Q: The target is an NAD(P)H-binding protein from Enterococcus cecorum: MKYRNILILGAAGQIARKLTTKLLLDSDLDIILYCRNVGQRLGLHHSRVTLVDGLFSEAAKLSELVSIVDLVYINTMENPKDIRVIAEVLEKYPKVKLIGASMAGLHDEVLVN

The starting minibinder, our first template, is: SEEEEEERRELNFILIILFEIYLEEKGIDKEEFEKARDKAKKMYDSDPRDLIYYLKKNFGDYFFLRYKN

The two are predicted to dock like this:
């Protein structure tokens, strides 16, 4: 079974932008890009890319997106409130695979276990 | 199973991409970049938890993975 899509949280981040580019070149994944002001911050137009403007505090919107994806990538986040909201959403969808980058493991217990 | 093996390979594929990006951002020299990348690529068929363990051990707790709840 192949993964079909990925949700990228913090999509305007430097690593997230490079990840998006490499995934479009080297995979057939559909990509959902999520961050505040996503359309203004990213000038990306691609048939496999969906831009979703939103805040990490919008738990209902995040739940809708997480419910339809196979993978979530979390780009570097330092705000504990945002991490807590995302973790609560991901607990409802335990089969969704999570990959991320985080500072010094401060929040990894909330996200990975 | 064959589906589980494909799933593992796809996760490792993404992890290796992220690792390459991380190495580029750190600006390590070309020889060290290629050595580190090639070592990670040898784990392409491994359990993704083994690859993430290798990354954490050698480059810190920067990367994390939730794989099979």
């Amino acid at each position: 079974m192949k993964y079909r899509n990925i949700l990228i949280l913090g999509a305007a981040g430097q690593i997230a932008r490079k990840l998006t580019t490499k995934l479009l070149l080297d995979s057939d994944l559909d990509i959902i890009l999520y961050c505040r002001n996503v359309g203004q911050r990213l000038g990306l137009h691609h048939s496999r890319v969906t831009l979703v403007d939103g805040l990490f505090s919008e738990a209902a919107k995040l739940s809708e997106l997480v419910s339809i994806v196979d993978l979530v990538y979390i780009n570097t986040m330092e705000n504990p409130k945002d991490i807590r909201v995302i973790a609560e959403v991901l607990e409802k969808y335990p089969k969704v695979k999570l990959i991320g980058a985080s500072m010094a493991g401060l929040h990894d217990e909330v996200l990975v276990n | 199973s064959e589906e589980e093996e494909e799933e593992r390979r796809e996760l490792n594929f993404i992890l290796i991409i992220l690792f390459e990006i991380y190495l580029e951002e750190k600006g390590i020299d070309k020889e060290e970049f290629e050595k580190a990348r090639d070592k990670a690529k040898k784990m392409y068929d491994s359990d993704p938890r083994d690859l993430i363990y290798y990354l954490k051990k050698n480059f810190g707790d920067y990367f994390f993975l939730r794989y099979k709840n």

A: All structures and binding effects discussed here are predicted rather than measured.

Q: What does L18S do? The binder's L18, in its helix, rests against target L19 and Y73.

A: The mutant scores below the template. Serine only grazes those residues, and is probably too small and polar for this hydrophobic patch.

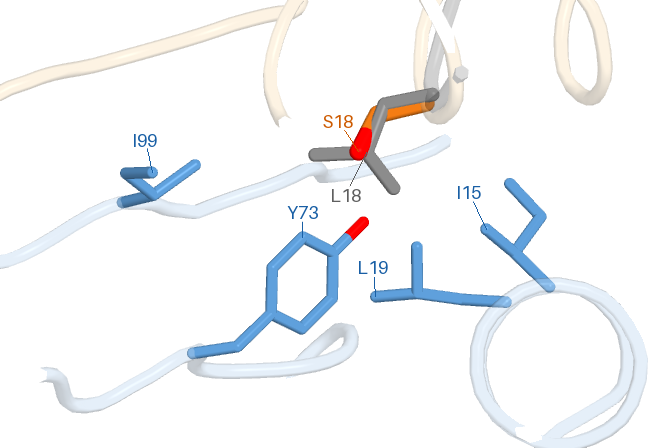
L18S near target I15, L19, Y73 and I99, with the old side chain gray, the new one orange and target residues blue. Dashes in these pictures mark polar contacts in a single prediction; the text counts only contacts that most of the models share.

Q: And E25L/R66K? Helix residue E25 hydrogen-bonds to target Q14 and forms a salt bridge with K18. Strand residue R66 hydrogen-bonds to the target backbone at L90, Y93, V96 and L98.

A: It scores far below the template. L25 touches target Q14, K18 and M103 without the polar bonds, while K66 makes just a backbone bond to target L111. Lysine may be unable to reproduce arginine's network, though either replacement could be responsible.

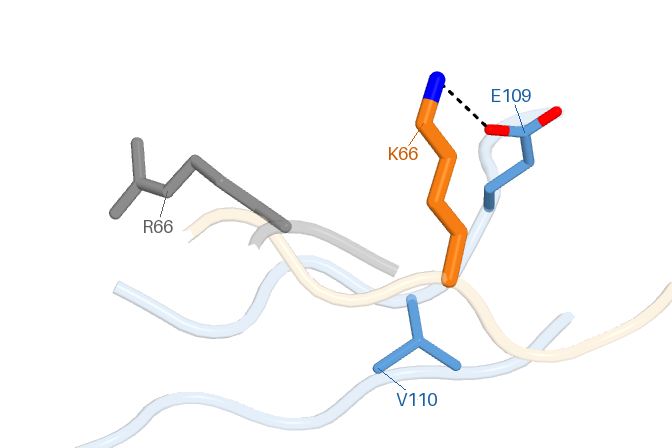
R66K near target E109 and V110, with the old binder laid onto the new pose.

Q: How about E7V, where the helix glutamate lies against target Y3?

A: This scores below the template. Valine meets target K97 instead, and the binder's E10 loses its hydrogen bond to target Y3. Valine's weaker helix preference or lack of charge may matter.

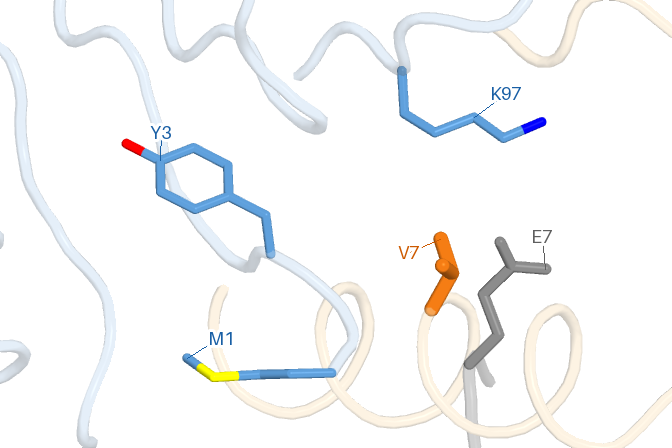
E7V with target M1, Y3 and K97.

Q: What about E10A/L18A? Helix residue E10 touches target K2 and bonds to Y3's backbone, while L18 covers target L19 and Y73.

A: The pair scores far below the template, with no reliable binding pose. Shrinking L18 plausibly contributes, as with serine, but the two effects cannot be separated.

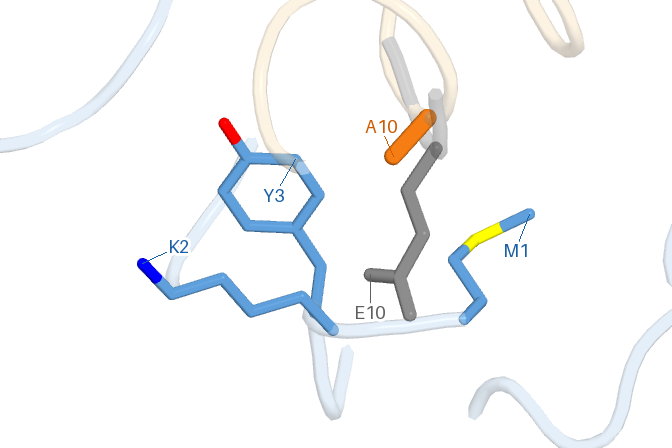
E10A beside target M1, K2 and Y3.

Q: Take I17T/F64Y. Helix residue I17 touches target K22. Strand residue F64 bonds backbone to backbone with target G100 and contacts L98, A101, S102, L111 and V112.

A: The score is about level, and the template stays. T17 still reaches target K22, while Y64 keeps the G100 bond and meets target L106 and L111. Retaining the ring and strand pairing may be enough here.

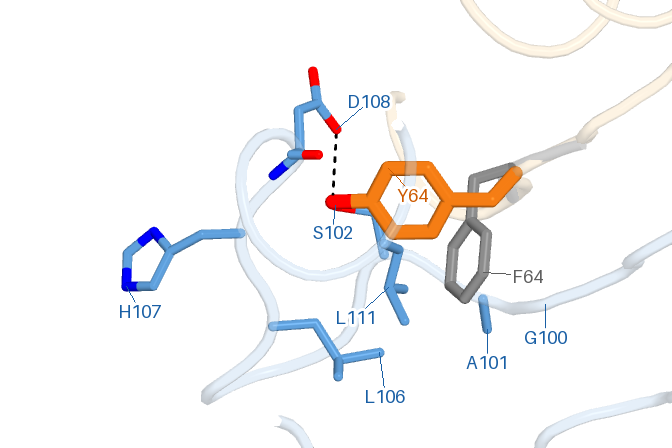
F64Y among target G100, A101, S102, L106 and L111.

Q: What happens with L18K, at the leucine facing target L19 and Y73?

A: It scores far below the template, and no pose is predicted with confidence. Burying a charge in that hydrophobic patch is probably costly.

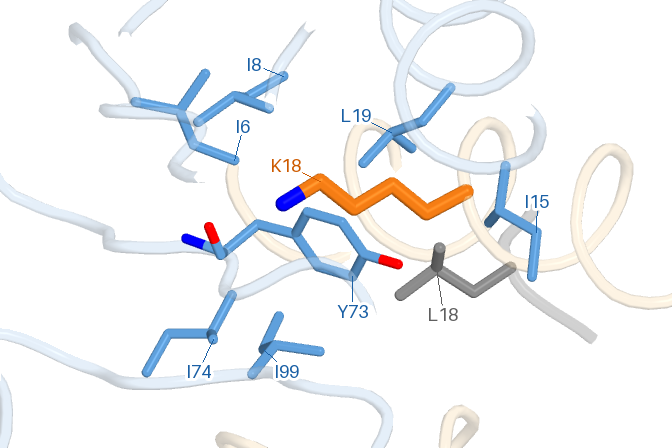
L18K near target I15, L19, Y73 and I99, with the mutant laid onto the template's pose.

Q: And I17F, replacing the isoleucine against target K22?

A: The mutant comes in below the template. The ring reaches target L23 and D26 as well as K22, so the added contacts don't explain the result. It may be too bulky.

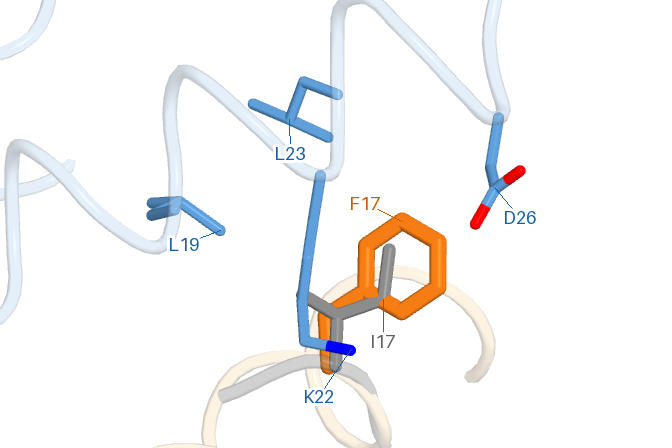
I17F with target L19, K22, L23 and D26.

Q: How does L18P/N69F fare? L18 lies on target L19 and Y73, and the binder's terminal N69 has no consistent partner.

A: It scores far below the template and yields no trustworthy pose. Proline likely disrupts the helix while removing leucine's contacts, although N69F's share is unknown.

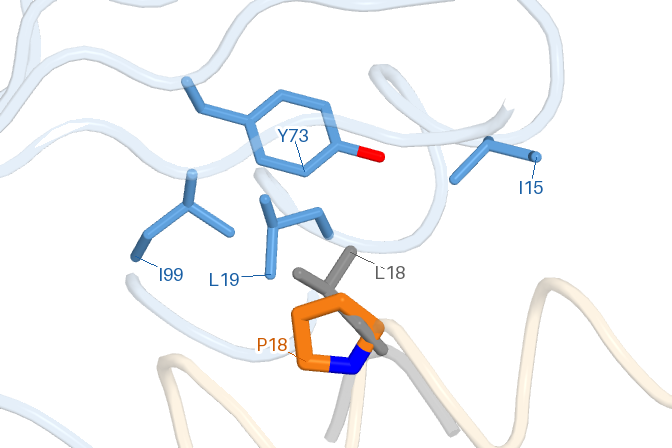
L18P near target I15, L19, Y73 and I99.

Q: What of E25W, at the glutamate bonded to target Q14 and K18?

A: Its score falls below the template's. Tryptophan just brushes target Q14, and the binder's F64 loses contact with target L98, L111 and V112. Giving up the charge pair is a likely cost.

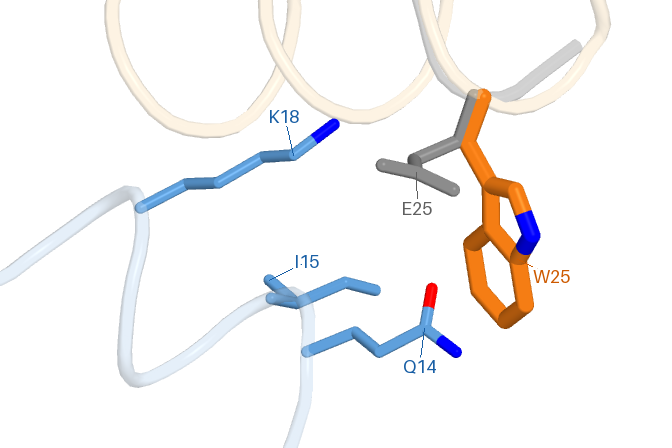
E25W beside target Q14, I15 and K18.

Q: Consider Y62P/K68E, both in binder loops. Y62 touches target I15 and A101 and shares a backbone hydrogen bond with S102. K68 grazes target K97.

A: This mutant scores above the template and replaces it. P62 keeps the S102 bond, E68 lightly touches target P94, K95 and K97, and the binder's F63 gains contact with target Y73. Proline may steady the strand's entrance, and glutamate may suit the nearby lysines, but neither is tested alone.

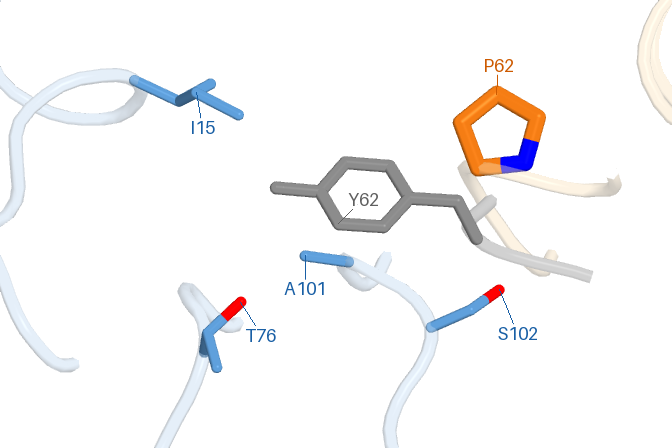
Y62P with target I15, T76, A101 and S102.

Q: What about I17L/F64Y? I17 now touches target L19 and K22. F64 bonds to target G100 and contacts L98, A101, H107, V110 and L111.

A: The combination scores far below the template. L17 adds target L23, but Y64 loses the G100 bond and touches only S102. Disturbed strand pairing may be the cause. Since F64Y was tolerated alongside I17T, its effect seems to depend on context.

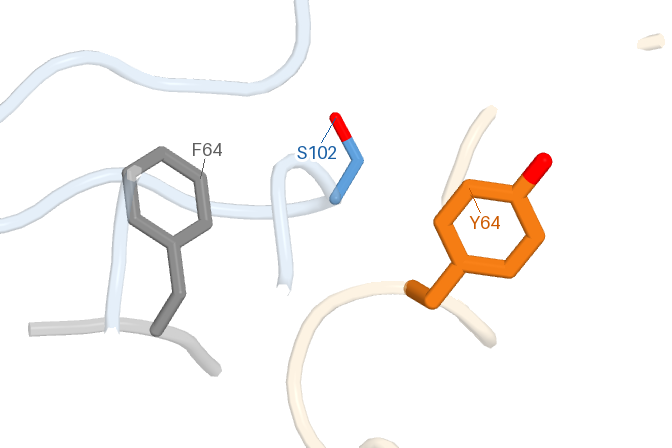
F64Y near target S102, with the old binder laid onto the new pose.

Q: And L11V, where the helix leucine rests on target I99?

A: It scores above the template and is carried forward. Valine only skims target L71, K97 and I99, but binder I14 gains target L71, E7 moves from target Y3 to K97, and E10 trades its bond to target Y3 for a salt bridge with R4. The smaller side chain may let the helix settle differently.

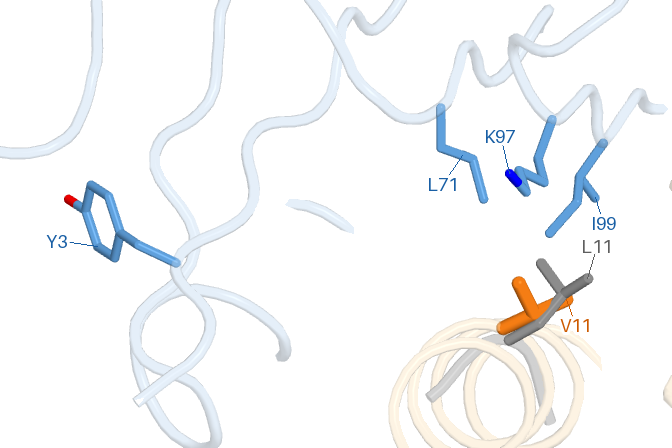
L11V among target Y3, L71, K97 and I99.

Q: How about L15H, at another helix leucine touching target I99?

A: That scores far below the template. Histidine hardly reaches I99, and the binder's E10 loses its salt bridge to target R4. A polar ring probably suits this hydrophobic surface poorly.

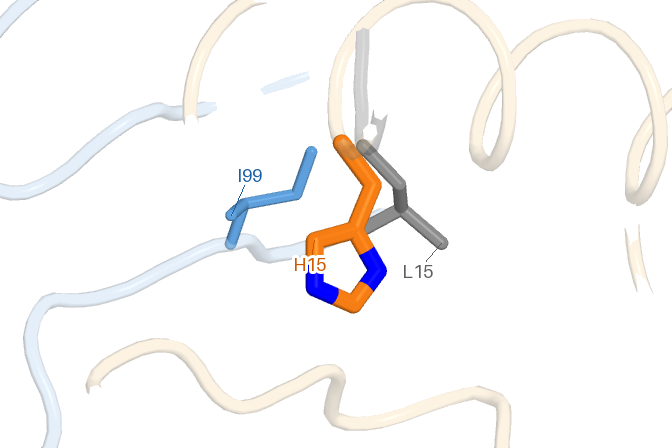
L15H beside target I99.

Q: What comes of L15F/E25A? L15 contacts target I99, and E25 pairs with target K18.

A: The score drops far below the template's, with no dependable pose. Phenylalanine may crowd the interface, and alanine cannot form the salt bridge. Either could account for it.

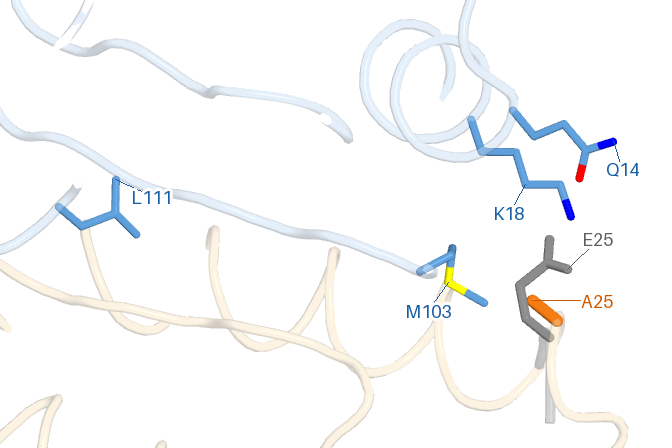
E25A near target Q14, K18, M103 and L111.

Q: And I17L alone, at the isoleucine against target L19 and K22?

A: It scores about the same, so the template stays. Leucine adds target L23, and binder E20 pairs with target K22, while E10 loses target R4. These changes may offset each other. This points toward F64Y in the I17L/F64Y drop, though the template has changed since.

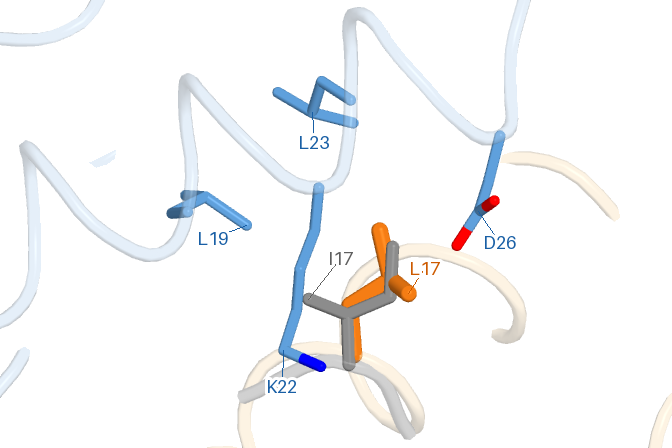
I17L with target L19, K22, L23 and D26.

Q: What does E7W/I21G do? E7 forms a salt bridge with target K97, and helix residue I21 lies against target K18, L19 and K22.

A: It scores far below the template. W7 hydrogen-bonds to target Y3 and touches K97 without the charge pair. G21 scarcely reaches target K18, and binder E25 loses its bridge there. Glycine probably leaves a gap and loosens the helix, but its effect isn't isolated.

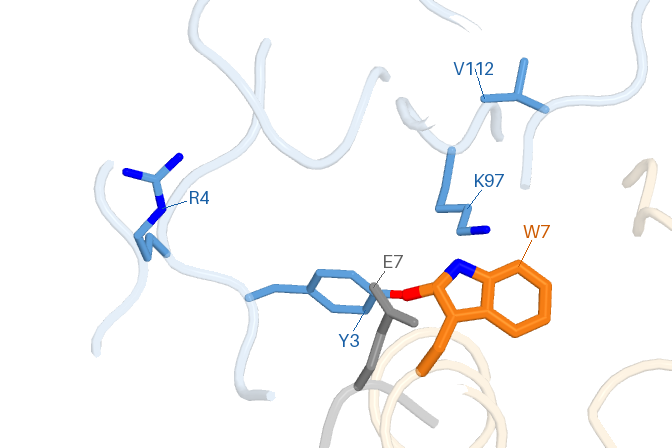
E7W among target Y3, R4, K97 and V112.

Q: Which design is best overall?

A: The one carrying L11V/Y62P/K68E, which scores far above the start and has a confidently predicted interface: SEEEEEERREVNFILIILFEIYLEEKGIDKEEFEKARDKAKKMYDSDPRDLIYYLKKNFGDPFFLRYEN

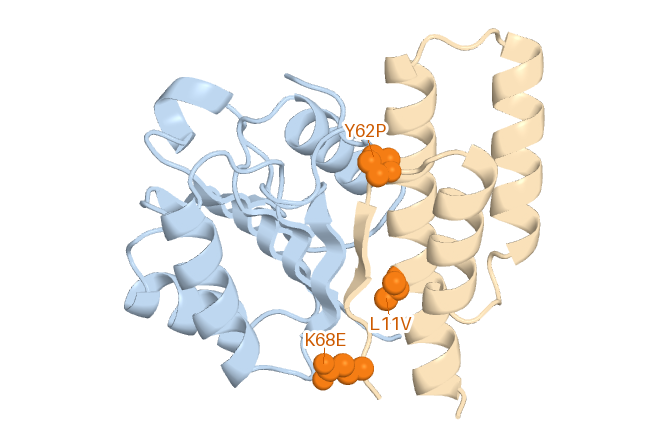
The final complex, with the target pale blue, the binder pale orange and side chains that differ from the start as orange spheres.

Q: What does this target want from a binder?

A: The predictions favor a helix with aliphatic side chains, I14, L15, L18 and I21, covering target L71, I99, Y73 and L19. Position 11 does better with valine than leucine, while position 17 accepts leucine and, in one pairing, threonine. Around that core, glutamates at 7, 10 and 25 meet target K97, R4 and K18.

They also favor a strand bonded to the target backbone at L98, G100 and S102, with F63 against target Y73, phenylalanine as the safer choice at 64, and R66 reaching the backbone of target L90, Y93 and V96. P62 and E68 are favored as a pair.

The predictions argue against small, polar or charged residues at 18, histidine at 15, phenylalanine at 17, and giving up E7 or E25. Proline or glycine within the helix, and lysine at 66, also look risky, though that evidence comes only from double mutants.